# Side-chain substitutions in a minibinder against an AsnC family protein

The starting design was an 80-residue minibinder, with one strand and three helices, modeled against an AsnC family protein from Paenibacillus sp. 1_12. All structures and binding outcomes described here were computed, and none came from an experiment.

Target sequence: MEEKGFIEEYRTVVSPQKMGMQSTAYVLFRTRNCHAFLDFCRSSPEVVECYRISGEHNYLLKILTSSTHGLEKFENKCDQYGTYTTLIVMSSPIEHKNLIQEINRLA

Starting binder: GGDPFIVRISNKGLKVKNPKERKKALKEQIKQYIEMVKSLIKQLEEDIKEGKSPDRLIYSVDVIEMLLRKIKKDIKMLKQ

In silico complex, binder last:
Amino acid sequence: MEEKGFIEEYRTVVSPQKMGMQSTAYVLFRTRNCHAFLDFCRSSPEVVECYRISGEHNYLLKILTSSTHGLEKFENKCDQYGTYTTLIVMSSPIEHKNLIQEINRLA
Amino acid sequence: GGDPFIVRISNKGLKVKNPKERKKALKEQIKQYIEMVKSLIKQLEEDIKEGKSPDRLIYSVDVIEMLLRKIKKDIKMLKQ
């Protein structure tokens, strides 16, 4: 194994649709109880990414659910932790860029 | 109006403690949700003409249905 190779790790990119995940949303969240909210997020399979951000909201979540009803259920669970704004992904015109292709274009 | 391509849902209006200010915030939120529904219906018509996949069309309808449920919930809260 090369200790300084070009490949740091292998990750599987999983299609949300093939896993039955049909709804993608981003949630801007404001909470005064960060520890409780983060514990909730860690225990929530819908939360696939969580970022601390600046501004009016303290967190940005990426949410995957099987349906818009599932998204509503997740939002109802969030009500106890604060206020939020959910941005629903309608389409993904640019999903994942091929890094090798992008590096070649920058030459 | 707002940006017609942003579907935005919030619990902020429901959290307003002053009853008169809460009703004002809910009416504004209902208005915003209605504009989003109008925009999504227009986009759905264009997507049909462009031959977008049935799964994409169904997803758009599902989002419209969810917004209609949010509108109904907000209207019910105006009674309180």

The binder's strand paired with the target's strand through backbone hydrogen bonds, Val7 to target Ile88 and Ile9 to target Thr86. From the binder's first helix, Asn11 and Lys15 reached the target around Asp79 and Thr83, while Lys12 formed a salt bridge with target Glu56. Binder Val7, Leu40, Tyr59 and Val63 surrounded target Met90. The third helix also lay against a target helix, packing through Met66 and pairing Arg69 and Lys70 with target Glu72 and Glu75.

Each round made substitutions in the best binder so far, called the template, and was judged against it.

## 1. Leu40Phe, Tyr59Ala and Arg69Pro

Carrying Leu40Phe, Tyr59Ala and Arg69Pro, the complex was predicted to be far less stable than with the template. No reliable binding arrangement emerged. Leu40 and Tyr59 had packed against target Met90, and Arg69 had paired with target Glu72. Proline may have distorted the third helix, but the three effects could not be separated.

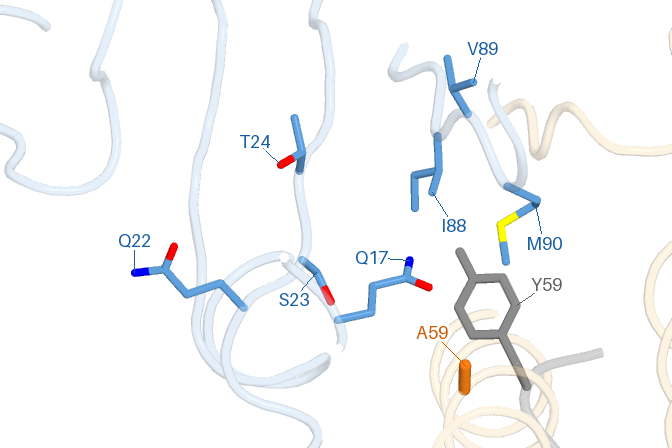
Tyr59Ala near target Ser23, Val89 and Met90, with the old side chain gray, the new one orange and target residues blue. Only one of the repeated predictions is pictured each time, with dashes for its possible hydrogen bonds; the discussion ignores those that don't recur across predictions.

## 2. Ser10Glu, Lys15Glu and Leu40Ile

Ser10Glu, Lys15Glu and Leu40Ile were modeled together and appeared to impair binding. Positions 10 and 15 lost their hydrogen bonds to the backbone of target Tyr84 and Asp79, respectively, and Ile40 only grazed target Met90. The Lys12 salt bridge also disappeared. Glutamate near the acidic Asp79 was plausibly unfavorable.

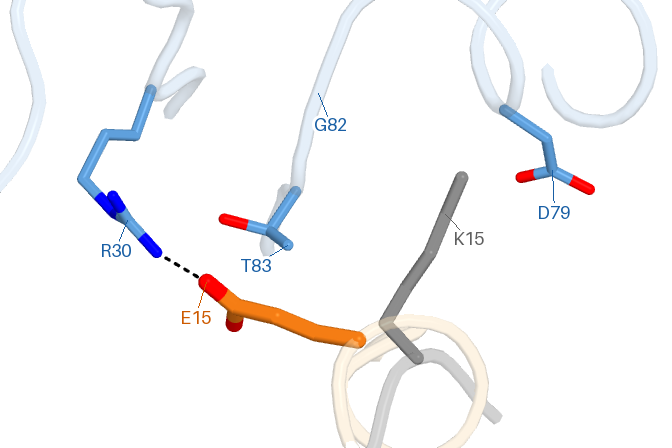
Lys15Glu near target Asp79, Gly82 and Thr83.

## 3. Ile9Leu, Ser10Leu and Arg69Asn

The Ile9Leu, Ser10Leu and Arg69Asn variant's affinity was estimated to be lower than the template's. Leu9 kept the strand pairing and added packing against target Thr86 and Ile88. However, Leu10 could not replace serine's hydrogen bond, Asn69 lost the salt bridge to target Glu72, and several polar contacts of the first helix vanished. These losses apparently outweighed the packing.

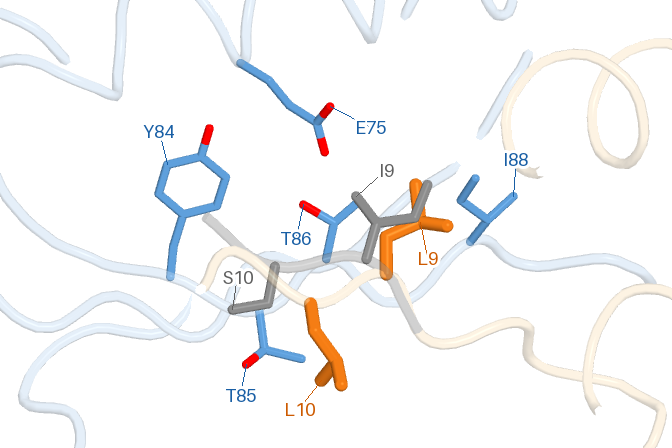
Ile9Leu and Ser10Leu beside target Tyr84, Thr85, Thr86 and Ile88.

## 4. Arg8Ala, Gln43Leu and Ser60Thr

This round examined Arg8Ala, Gln43Leu and Ser60Thr, which together enhanced predicted binding. Ala8 gave up most of arginine's packing on target Thr85 and Leu87. Leu43 in the second helix and Thr60 in the third both packed against target Met90, which their predecessors had scarcely reached, if at all. Binder Phe5 gained backbone bonds to target Met90 and Ser91, and Asp3 to Ser91. Better burial of the methionine and longer strand pairing probably contributed. This variant became the template.

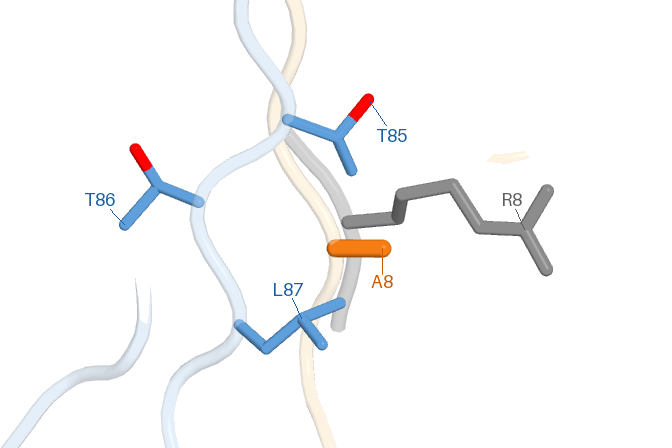
Arg8Ala beside target Thr85, Thr86 and Leu87.

## 5. Asp3Asn, Val7Ala and Lys15Glu

The Asp3Asn, Val7Ala and Lys15Glu variant lost much of its predicted affinity. Ala7 retained its backbone pairing but no longer packed against target Ile88 and Met90. Asn3 released target Ser91, and Glu15 forfeited the hydrogen bond and salt bridge that lysine made with target Asp79 in this template. Both ends and the middle of the paired segment thus lost contacts.

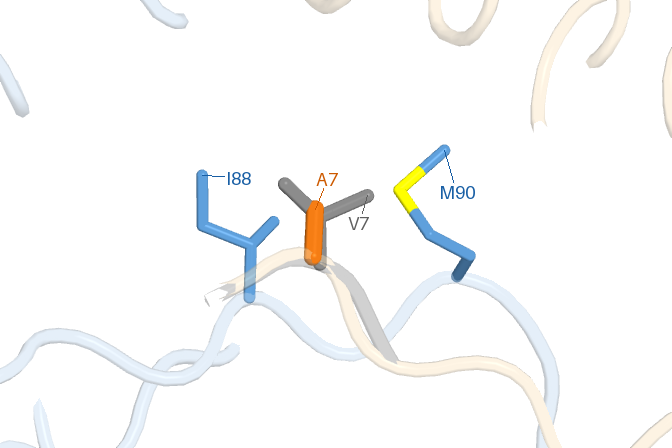
Val7Ala facing target Ile88 and Met90.

## 6. Lys15Glu, Leu40Met and Met66Asn

With Lys15Glu, Leu40Met and Met66Asn, the modeled complex appeared far less stable. Met40 still packed against target Met90, but Glu15 again lost target Asp79. The shorter, polar Asn66 touched target Thr68 without reaching Glu72. Every variant containing Lys15Glu had fared poorly, consistent with charge repulsion, although it was never tested alone.

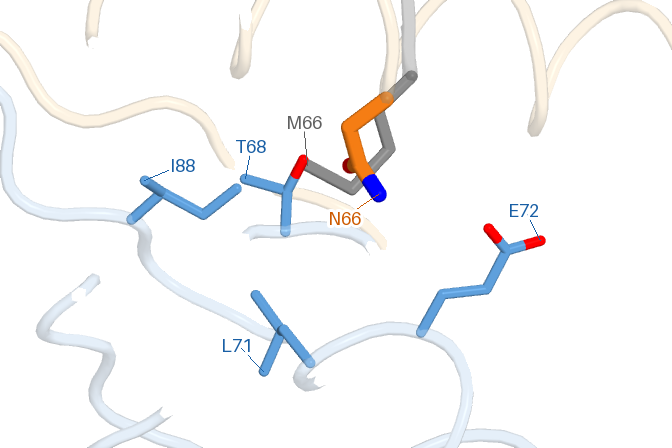
Met66Asn near target Thr68, Leu71, Glu72 and Ile88.

## 7. Ile6Val, Ser10Ala and Lys70Arg

Modeling Ile6Val, Ser10Ala and Lys70Arg indicated severely impaired binding. Though chemically modest, each removed an interaction. On the strand, Val6 fell short of target Leu87 and Val89, and Ala10 lacked the hydroxyl that had bonded to the backbone of target Tyr84. Arg70 kept the positive charge but not the salt bridge to target Glu75.

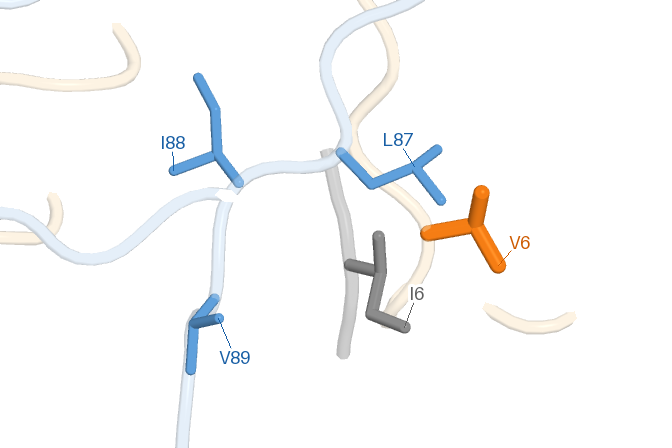
Ile6Val beside target Leu87, Ile88 and Val89.

## 8. Tyr59Phe

The Tyr59Phe variant's affinity was estimated to be close to the template's. Phenylalanine lost the hydrogen bond to target Ser23 but still packed against Ser23 and Met90, suggesting that the hydroxyl contributed little. The template kept tyrosine.

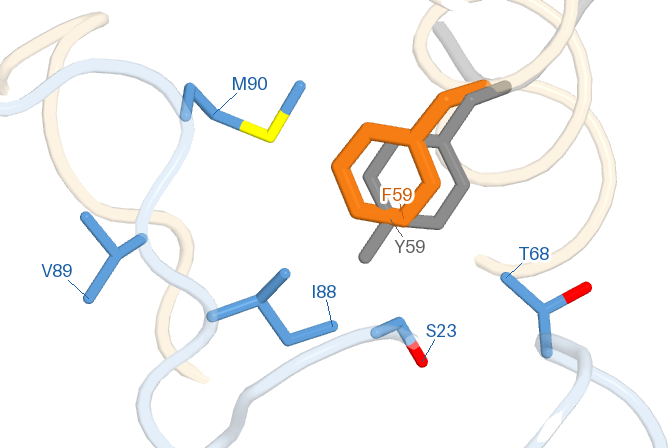
Tyr59Phe near target Ser23, Val89 and Met90.

## 9. Phe5Trp, Ile6Tyr and Asp62Ala

Phe5Trp, Ile6Tyr and Asp62Ala were examined next, and predicted binding was diminished. Trp5 stayed on target Met90 but lost its bonds to Ser91, while Tyr6 touched target Leu87 but no longer Val89. In the third helix, Ala62 largely withdrew from target Thr68. The larger rings may have fitted the strand poorly.

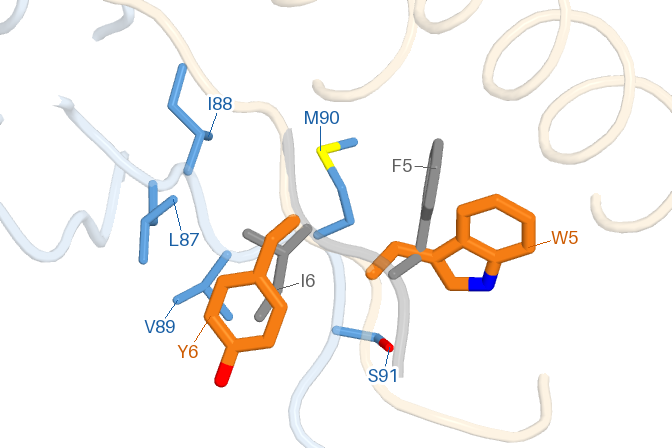
Phe5Trp and Ile6Tyr along target Leu87 to Ser91.

## 10. Leu43Ile

The Leu43Ile variant lost affinity in the prediction. Isoleucine made no lasting contact with target Met90, and binder Phe5 also lost its packing and backbone bond there. Since the two side chains are isomers, shape evidently mattered, with leucine's more distant branch probably reaching the methionine better.

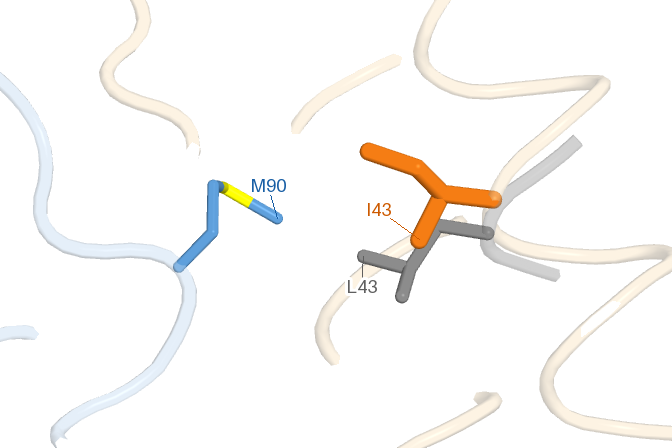
Leu43Ile near target Met90.

## 11. Lys15Arg, Met66Val and Arg69Phe

Carrying Lys15Arg, Met66Val and Arg69Phe, the complex was computed to be much less stable. Arg15 added a hydrogen bond to target Thr83 but lost the salt bridge to Asp79. Val66 exchanged contact with target Glu72 for Leu71, and Phe69 rested against Glu72 without a complementary charge. The lost ion pairs offered one explanation, alongside loosening of binder Phe5 from target Met90.

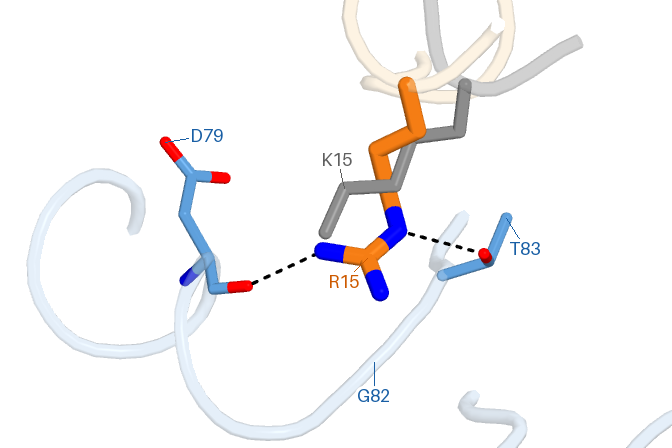
Lys15Arg near target Asp79, Gly82 and Thr83.

## 12. Pro4Ala, Gly13Pro and Leu14Glu

When Pro4Ala, Gly13Pro and Leu14Glu were modeled, binding appeared to be enhanced. The contacts did not explain this. Ala4, in the loop before the strand, only brushed target Pro93, where proline had packed. Pro13 made no stable target contact, and Glu14 sat near the like-charged target Asp79. Replacing flexible glycine with proline early in the first helix may have steadied the binder. The template took on all three substitutions.

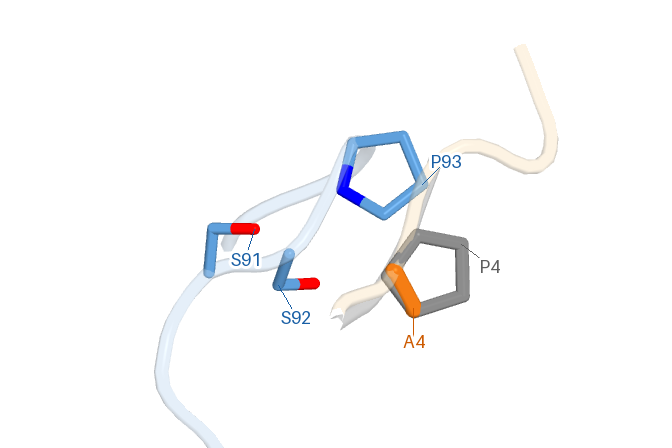
Pro4Ala beside target Ser91, Ser92 and Pro93.

## 13. Gly2Asn

Estimated affinity for the Gly2Asn variant was about that of the template, which was retained. Glycine had only skimmed target Pro93 and asparagine made no persistent contact, as suited a peripheral loop position.

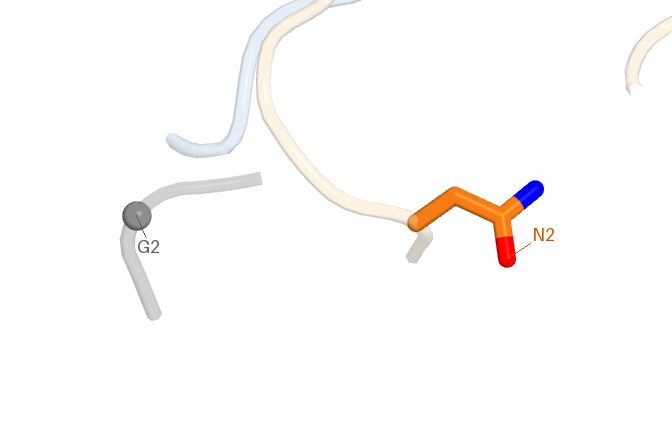
Gly2Asn, with the old binder laid onto the new pose and no target residue near enough to draw.

## 14. Leu40Ala

Leu40Ala was examined alone and enhanced predicted binding. Alanine gave up leucine's packing against target Met90, and binder Arg56 and Tyr59 also lost contacts with that residue. The contacts therefore gave no direct explanation. With Leu43 and Thr60 now present, a smaller side chain may have relieved crowding. Ala40 was carried into the template.

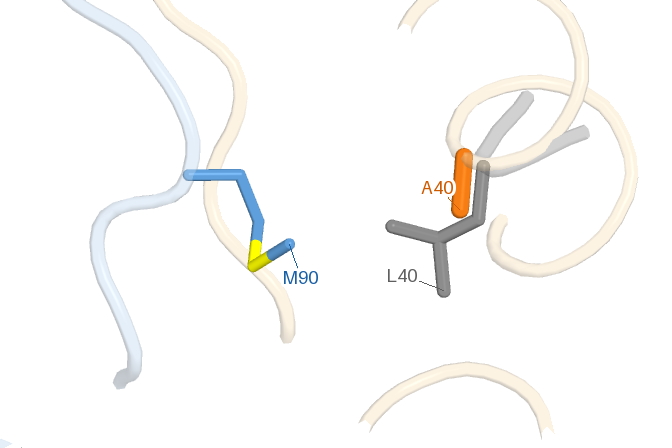
Leu40Ala near target Met90.

## 15. Asn11Trp, Lys12Arg and Met66Trp

The Asn11Trp, Lys12Arg and Met66Trp variant suffered a large loss of predicted affinity, and no dependable pose was found. Asn11 had hydrogen bonded to target Asp79, Gly82 and Tyr84, Lys12 had paired with target Glu56, and Met66 had packed on target Thr68, Leu71 and Glu72. Tryptophan may have been too bulky at either site.

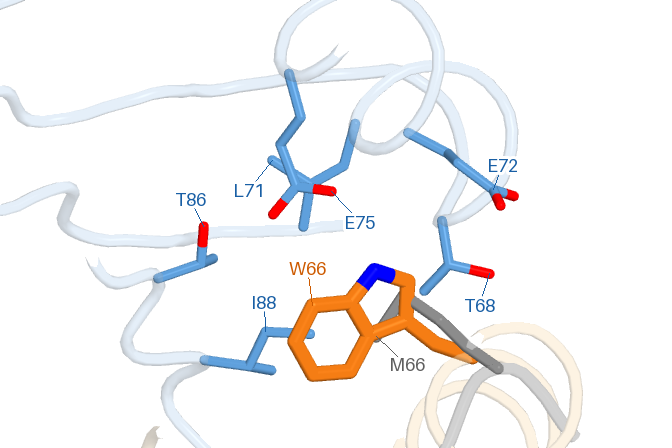
Met66Trp near target Thr68, Leu71, Glu72 and Ile88.

## 16. Ala4Asp, Ala8Leu and Tyr59Ile

With Ala4Asp, Ala8Leu and Tyr59Ile, the predicted complex was far less stable. Asp4 packed on target Pro93, as alanine did in this template, and Leu8 added packing on target Thr85 and Leu87. Ile59 contacted target Gln22 instead of Ser23. Losing the aromatic ring may have mattered, given that phenylalanine had been tolerated.

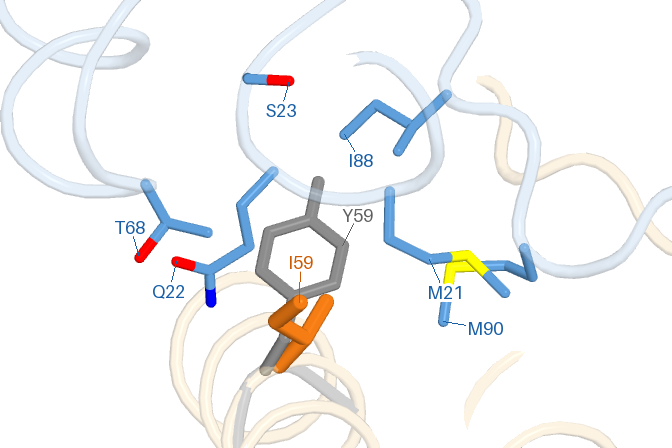
Tyr59Ile near target Gln22, Ser23 and Met90.

## 17. Phe5Trp

Modeled on its own, Phe5Trp appeared to impair binding. Tryptophan preserved the strand pairing and the packing on target Met90, but lost a further hydrogen bond to Ser91. Binder Thr60 left Met90, while Arg56 gained a bond to its backbone. The larger ring perhaps disturbed the fit around the methionine.

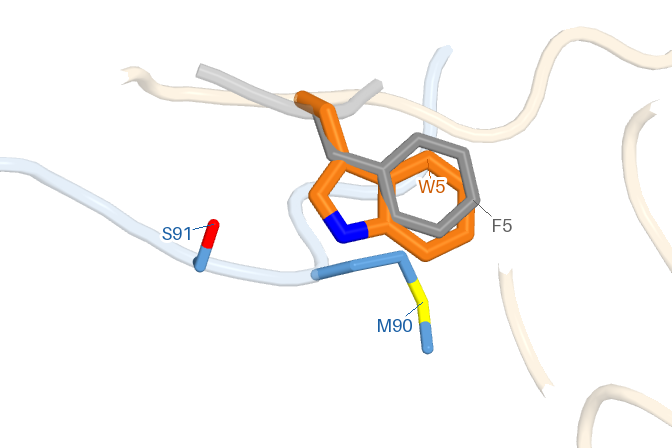
Phe5Trp beside target Met90 and Ser91.

## 18. Ala8Val, Lys12Leu and Asp55Asn

The Ala8Val, Lys12Leu and Asp55Asn variant's affinity was estimated to be below the template's. Val8 packed on target Leu87, and position 55 in the third helix remained out of contact. Leu12 traded the salt bridge with target Glu56 for packing on Thr83, a plausible source of the decline.

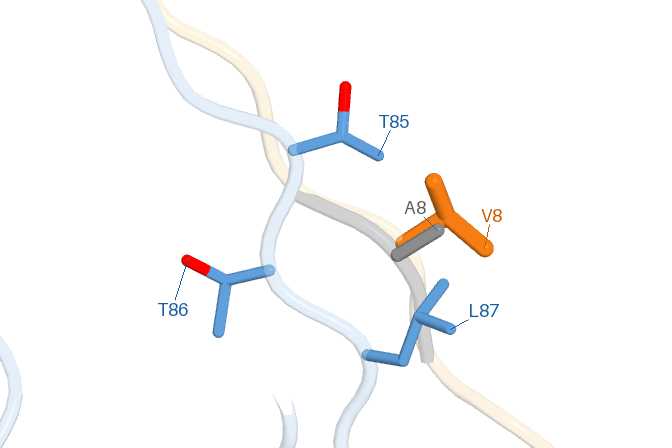
Ala8Val beside target Thr85, Thr86 and Leu87.

## The final design and what the target favored

The best design was the template from round 14, which combined Pro4Ala, Arg8Ala, Gly13Pro, Leu14Glu, Leu40Ala, Gln43Leu and Ser60Thr. Its interface was modeled with confidence, and its predicted binding was far better than that of the starting design.

Final binder: GGDAFIVAISNKPEKVKNPKERKKALKEQIKQYIEMVKSAIKLLEEDIKEGKSPDRLIYTVDVIEMLLRKIKKDIKMLKQ

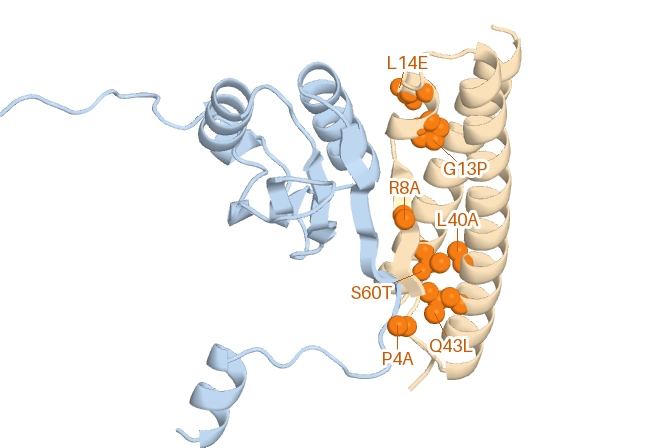
The final complex, with the target pale blue, the binder pale orange and side chains that differ from the start as orange spheres.

The predictions favored a binder strand paired along target Tyr84 to Ser91, with Ile6 on target Leu87 and Val89, Val7 on target Ile88, and a small residue at position 8. Target Met90 was best enclosed by binder Phe5, Val7, Leu43, Thr60 and Val63, with alanine at position 40. Single substitutions argued against tryptophan at position 5 and isoleucine at 43, and allowed tyrosine or phenylalanine at 59.

Around this core, the models favored hydrogen bonding from binder Ser10 and Asn11, and flexible nonpolar packing from Met66. Binder Lys12, Lys15, Arg69 and Lys70 complemented target Glu56, Asp79, Glu72 and Glu75, respectively. These preferences were less certain because they rested on combined substitutions. Within that limit, the predictions advised against an acid at position 15, bulky rings at 11 or 66, and trading the polar contacts for extra hydrophobic surface.